The target is a cytochrome c oxidase subunit from Ochrophyta.

Target sequence: MSANLKTTPIDKRFPTTNQANHCWNRYNEWVMCMKKTEGDEDACKPMRQLAISICPDEWTAKWDEERDEGRFAGVKWSG

Starting nanobody, numbered sequentially along its chain: EVQLVESGGGLVQAGGSLRLSCVASGIAIEDQIMAWYRQPPGNERDWVATIAGILTSYADSVKGRFTVSRDNAKNTLYLQMNSLEPEDTATYYCWDLLIDIWGQGTLVTVSS

Modelled complex:
């Protein structure tokens, strides 16, 4: 039996609590980077890539929309 | 007190190599999101490279020539600069995103 990294199928709608916290933190780190770099997407690419690799697509899409509408609960950035 | 101190700058001929160091104190860099920026004489600070976990990103002008890395045991961020060009002449700064602090900078001068 191989000693591979465990991969568990993840329902994008219902990730585990640890994964949800990890996802939320990585997304907010990306927003923080965008805020502090005044929107430098290339500088913040690693944080975006990390967030979308962990977070369900519908969560990042929802949070992107909330930021555009000024109702996102995390790090505030208007840009 | 949290501090970042860059070193390793100097005068180097075009085509040469240099490795910059950024030693952190007061914080462990292992989980930090860090970047290198540079400020050419008389110009604004430009982004060079970012490291977040194992992921890295580079400005187009330095891709393939510069490599960002870190040594957690030494609490040090590195920038390996190869195939240096006169246009790389600048003061190089390391930056920690979450704490939003900068080092004092280290000057790199690339002569033709």
């Amino acid at each position: 039996m191989s000693a591979n990294l465990k991969t568990t199928p993840i329902d994008k709608r219902f990730p585990t609590t640890n994964q949800a916290n990890h996802c939320w933190n990585r997304y907010n780190e990306w927003v923080m980077c965008m805020k502090k770099t005044e929107g430098d997407e290339d500088a913040c690419k690693p944080m975006r890539q990390l967030a979308i690799s962990i977070c369900p697509d519908e969560w990042t899409a929802k949070w992107d929309e909330e930021r555009d509408e000024g109702r996102f609960a995390g790090v505030k950035w208007s840009g | 007190e949290v501090q970042l101190v860059e070193s390793g700058g100097g005068l180097v001929q075009a085509g040469g190599s240099l490795r910059l160091s950024c030693v952190a104190s007061g914080i462990a860099i292992e989980d930090q999101i860090m970047a290198w920026y540079r400020q050419p004489p008389g110009n604004e600070r430009d982004w060079v490279a970012t490291i977040a976990g194992i992921l890295t990103s580079y400005a187009d002008s330095v891709k393939g020539r510069f490599t960002v890395s870190r040594d957690n045991a030494k609490n040090t961020l590195y920038l390996q600069m190869n195939s240096l060009e006169p246009e790389d002449t600048a003061t190089y700064y390391c930056w920690d995103l979450l704490i939003d602090i900068w080092g004092q900078g280290t000057l790199v001068t690339v002569s033709s």

All structures and binding changes described here are computed predictions, not experimental observations.

## Design 1: T50M

Q: The binder's Thr50, in CDR2, hydrogen-bonds to the target's Ala43 backbone and rests against Pro46 and Met47. What does T50M do?

A: It ranks far worse than the starting design, which is kept. No reliable binding pose emerges, perhaps because methionine loses the hydrogen bond and needs more room.

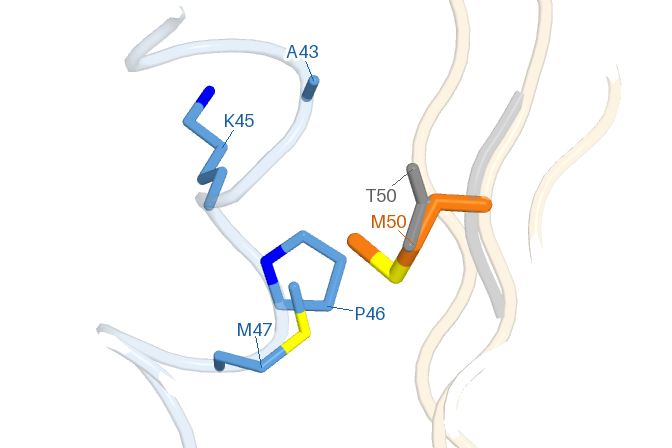
T50M overlaid on the earlier pose, with the old side chain gray, the new one orange, and target Ala43, Lys45, Pro46 and Met47 blue. The close-ups each come from a single predicted structure, whose polar contacts are dashed; the discussion ignores those that don't recur across predictions.

## Design 2: L98D

Q: Leu98 in CDR3 only grazes the target's Glu29. How does L98D fare?

A: It comes out far behind in the prediction and is dropped. The binder's placement becomes uncertain, possibly because aspartate and Glu29 repel each other.

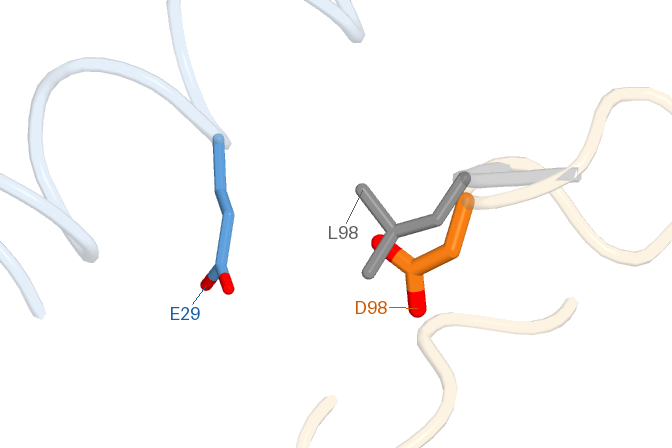
L98D overlaid on the earlier pose, beside target Glu29.

## Design 3: S57E

Q: Ser57 in CDR2 hydrogen-bonds to the target's Asp42 backbone and touches Pro46. What follows from S57E?

A: The modelled interaction gets much weaker, so serine stays. There is no dependable pose to inspect, but glutamate probably gives up the hydrogen bond while bringing negative charge near Asp42.

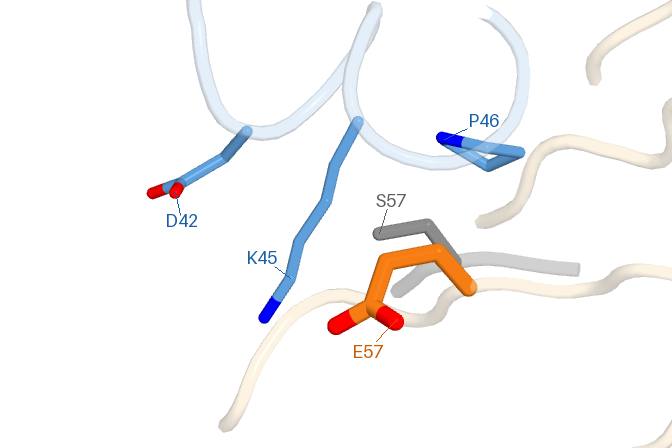
S57E with target Asp42, Lys45 and Pro46.

## Design 4: T50D

Q: T50D puts a short, charged side chain where threonine meets the target's Ala43, Pro46 and Met47. How does it rank?

A: Far worse, and it is discarded. The complex is not confidently predicted. Aspartate cannot donate threonine's hydrogen bond, and burying its charge is likely costly.

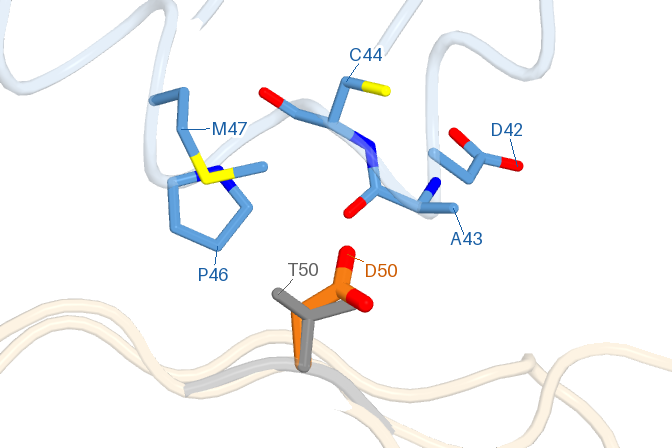
T50D overlaid on the earlier pose, with target Asp42, Ala43, Cys44, Pro46 and Met47.

## Design 5: L55Q/S57Y

Q: Leu55 in CDR2 lies against the target's Pro46, Gln49 and Leu50, while Ser57 bonds to its Asp42 backbone. What does L55Q/S57Y do?

A: The pair falls far behind in the prediction, and the start remains the best design so far. No clear pose forms. Polarity at 55, bulk at 57 or both could be responsible.

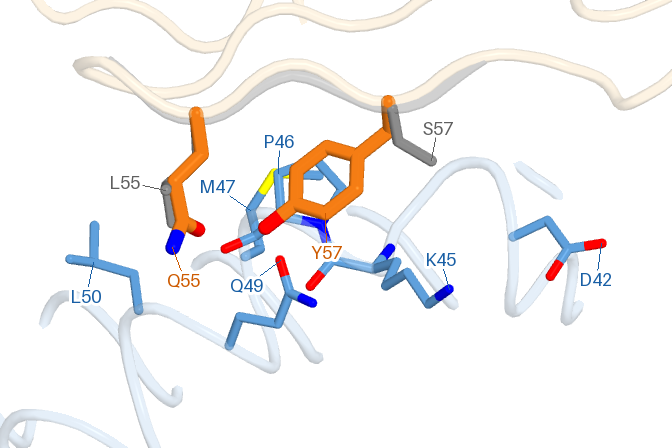
L55Q/S57Y overlaid on the earlier pose, with target Asp42, Lys45, Pro46, Met47, Gln49 and Leu50.

## Design 6: L55Y

Q: L55Y alone replaces the leucine facing the target helix at Pro46, Gln49 and Leu50. What happens?

A: The modelled interaction gets stronger, and L55Y is carried forward. Tyrosine keeps those contacts and reaches the target's Ser53, suggesting that a broad ring covers the helix better. Elsewhere, the binder's Leu97 gains a backbone hydrogen bond to target Lys36 and loses touch with Met32.

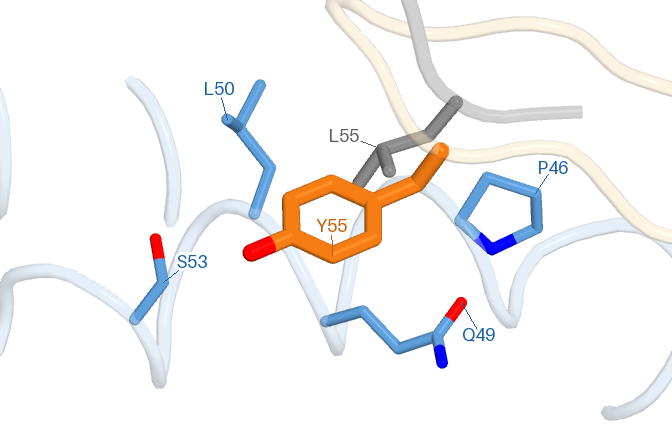
L55Y with target Pro46, Gln49, Leu50 and Ser53.

## Design 7: A52V/G53E

Q: In CDR2, Ala52 touches the target's Pro46 and Met47, while Gly53 has no lasting contact. How does A52V/G53E compare?

A: It ranks better and becomes the best design so far. Val52 keeps alanine's partners and Glu53 meets target Leu50, although Tyr55 no longer rests on target Ser53. Fuller packing may explain the gain, but this design cannot separate the two mutations.

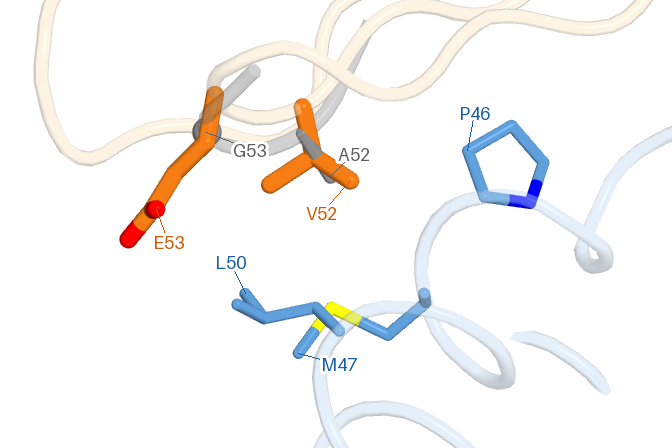
A52V/G53E with target Pro46, Met47 and Leu50.

## Design 8: L97Y/D100E

Q: In CDR3, Leu97 contacts the target's Cys33 and Lys36, with a backbone hydrogen bond to the latter. Asp100 just brushes that lysine. What does L97Y/D100E do?

A: It ranks far worse, and neither mutation is kept. The pose is unresolved. Tyrosine may be too bulky here, though the longer acid could also contribute.

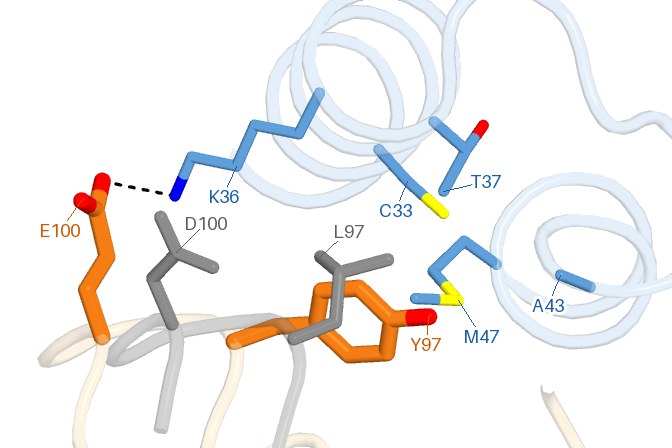
L97Y/D100E with target Cys33, Lys36, Thr37, Ala43 and Met47.

## Design 9: I33D

Q: Ile33 in CDR1 sits against the target's Met47. What is the effect of I33D?

A: A much weaker modelled interaction leaves isoleucine in place. The variant finds no convincing pose, plausibly because a charge replaces a nonpolar contact.

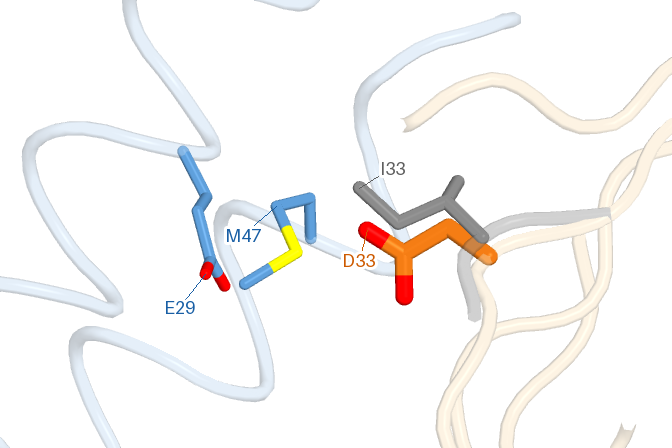
I33D overlaid on the earlier pose, with target Glu29 and Met47.

## Design 10: S57K/L97Q

Q: S57K/L97Q changes both the serine bonded to the target's Asp42 backbone and the leucine against its Cys33 and Lys36. How does it fare?

A: It comes out far behind in the prediction and is set aside. With no trustworthy pose, the cause is open: lysine may not fit serine's space, or glutamine may be too polar beside Cys33.

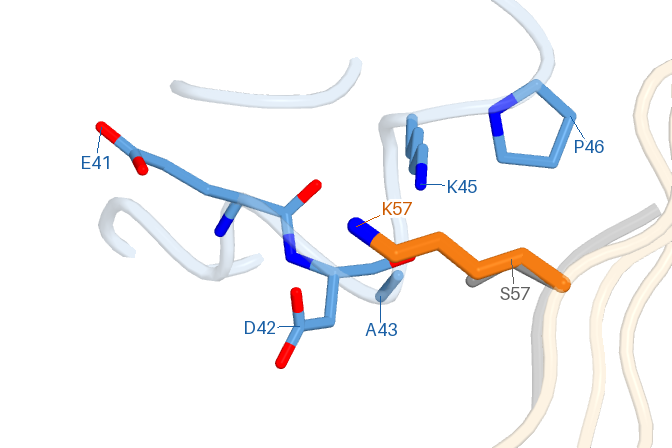
S57K overlaid on the earlier pose, with target Glu41, Asp42, Ala43, Lys45 and Pro46.

## Design 11: I29L/Y55F

Q: Ile29 in CDR1 makes no consistent contact. Tyr55 covers the target's Pro46, Gln49 and Leu50 and hydrogen-bonds to Ser53. What does I29L/Y55F change?

A: The ranking is about the same, so the best design so far stands. Leu29 is no more engaged than before, and Phe55 keeps the packing without the hydrogen bond. The ring seems to matter more than its hydroxyl.

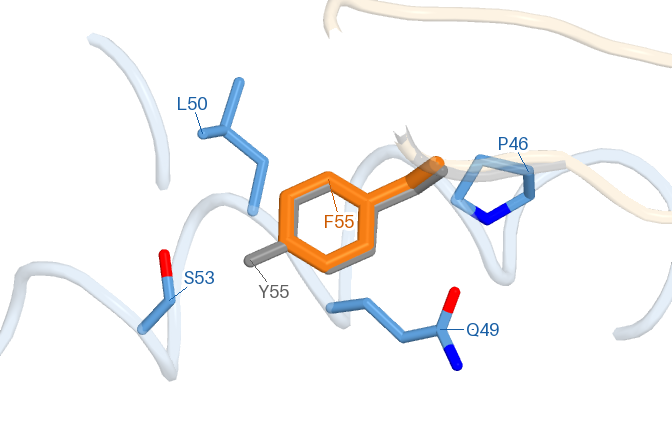
Y55F with target Pro46, Gln49, Leu50 and Ser53.

## Design 12: L97I

Q: L97I moves the branch point of the side chain touching the target's Cys33 and Lys36. What results?

A: The design comes out ahead in the prediction and is carried forward. Ile97 loses the backbone hydrogen bond but keeps both partners and adds target Thr37. The binder's Leu98 now meets target Met32, and Asp100 settles against Lys36 in a salt bridge. The new shape probably seats CDR3 better.

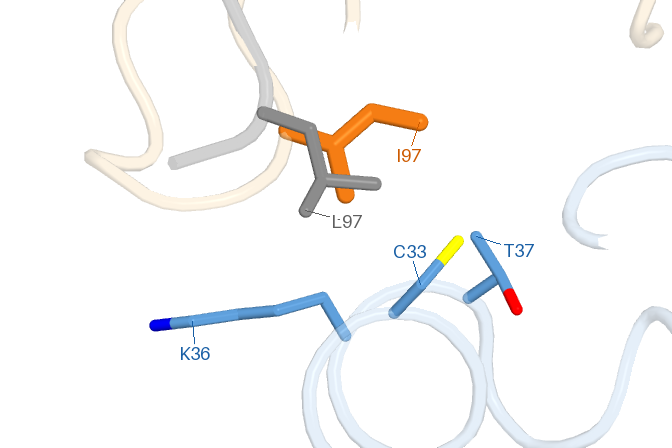
L97I with target Cys33, Lys36 and Thr37.

## Design 13: I33H/T50G

Q: The binder's Ile33 touches target Met47, while Thr50 contacts target Ala43 and Pro46 and bonds to the Ala43 backbone. How does I33H/T50G rank?

A: Worse, so both mutations are dropped. His33 adds target Cys33 and Val52 reaches target Leu50, but Gly50 only skims Pro46, and Asp100 loses its packing on target Lys36. Losing threonine's hydrogen bond is a plausible cause, though histidine may share the blame.

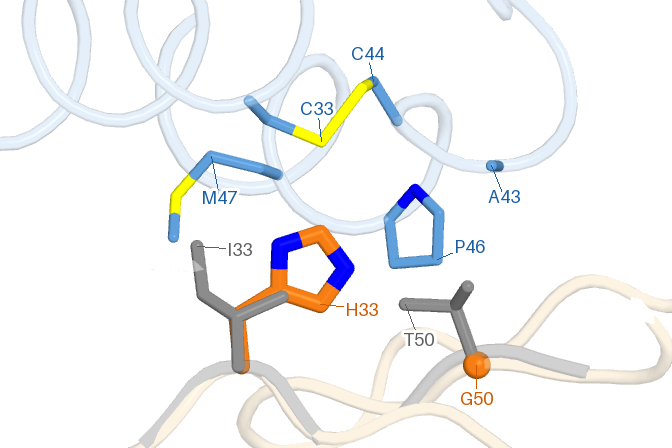
I33H/T50G, with the old binder overlaid on the new pose, near target Cys33, Ala43, Cys44, Pro46 and Met47.

## Design 14: V52A

Q: Val52 rests on the target's Pro46 and Met47. What happens when V52A restores alanine while the binder keeps Glu53?

A: The modelled interaction gets much weaker, and valine stays. Alanine touches the same residues, so the contacts alone do not explain the loss. Valine probably fills the space more completely.

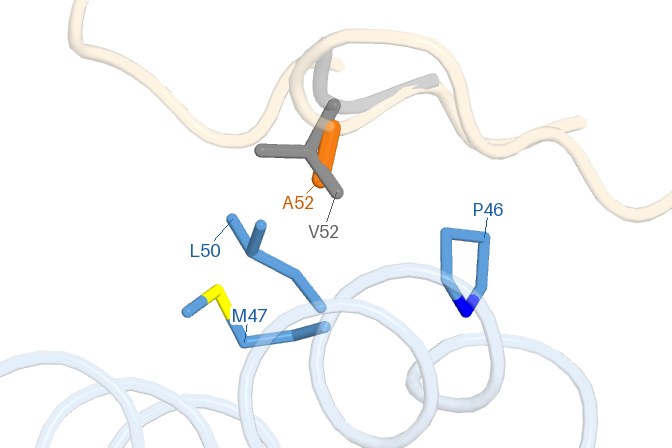
V52A with target Pro46, Met47 and Leu50.

## Design 15: Y55T

Q: Tyr55 spans the target's Pro46, Gln49 and Leu50. How does Y55T compare?

A: It ranks far worse and is not kept. Threonine reaches only Pro46, supporting the idea that this position needs a large side chain to cover the helix.

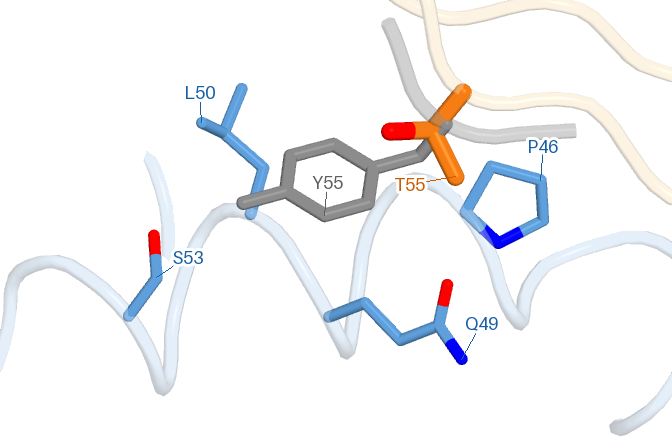
Y55T with target Pro46, Gln49, Leu50 and Ser53.

## Design 16: T50I/I97Y

Q: Thr50 bonds to the target's Ala43 backbone, and Ile97 contacts its Cys33, Lys36 and Thr37. What does T50I/I97Y do?

A: The prediction puts it far behind, so it is discarded. No reliable pose remains. Isoleucine lacks threonine's hydroxyl and tyrosine may crowd the helix, and either could account for the loss.

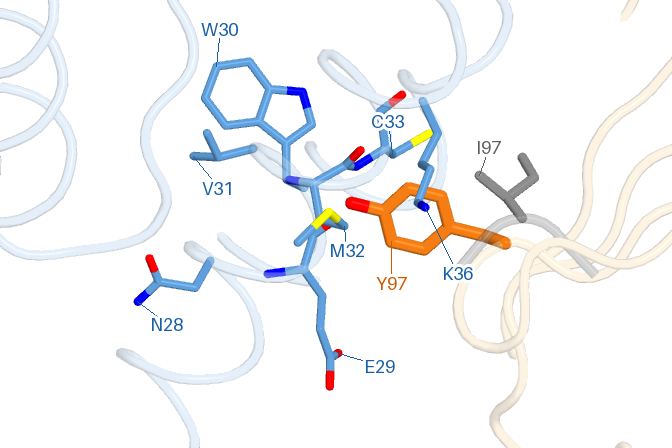
I97Y overlaid on the earlier pose, with target residues including Glu29, Met32, Cys33 and Lys36.

## Design 17: I33M/D100F

Q: Ile33 touches the target's Met47, and Asp100 forms a salt bridge with its Lys36. How does I33M/D100F fare?

A: It ranks worse, leaving the best design so far unchanged. Met33 adds target Cys33, while Phe100 touches Lys36 without pairing with its charge. The missing salt bridge is a likely cause, although neither mutation is tested alone.

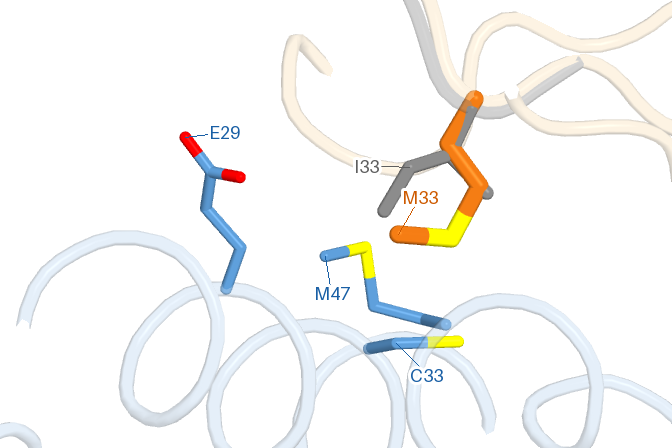
I33M with target Glu29, Cys33 and Met47.

## What the predictions favor

The best design overall carries A52V/G53E/L55Y/L97I. It ranks far better than the start, and its interface is predicted with confidence.

Its sequence: EVQLVESGGGLVQAGGSLRLSCVASGIAIEDQIMAWYRQPPGNERDWVATIVEIYTSYADSVKGRFTVSRDNAKNTLYLQMNSLEPEDTATYYCWDILIDIWGQGTLVTVSS

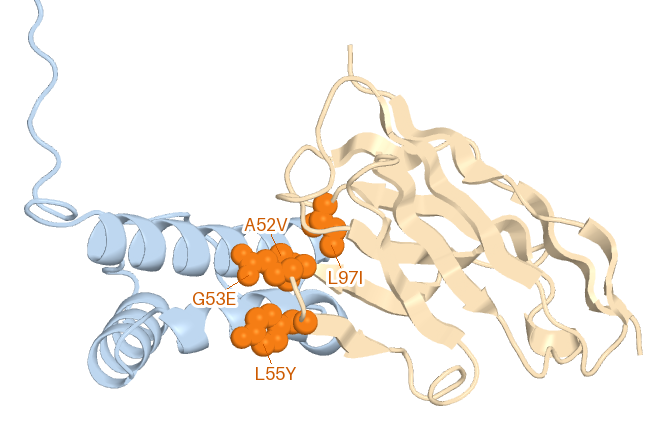
The final complex, with the target pale blue, the binder pale orange and the mutated side chains as orange spheres.

The predictions favor close packing by CDR2 around the target's Pro46, Met47 and Leu50, with valine rather than alanine at binder position 52 and an aromatic ring at 55. Glu53 also touches this helix, though its own contribution is untested. The binder's Thr50 and Ser57 appear to need their small hydroxyl side chains, which bond to the target backbone at Ala43 and Asp42. Framework Trp47, never varied, lies against those same residues, and Ile33 in CDR1 gives target Met47 a nonpolar partner.

Along the target helix from Glu29 to Thr37, the favored CDR3 has isoleucine at 97, nonpolar Leu98, and Asp100 paired with target Lys36, alongside the unvaried Trp95.

The predictions argue against acidic residues at binder positions 33, 50, 57 and 98, against methionine at 50, and against small side chains at 52 or 55. Tyrosine or glutamine at 97, tyrosine or lysine at 57, and loss of the charge at 100 also look unfavorable, though that evidence comes only from paired mutations.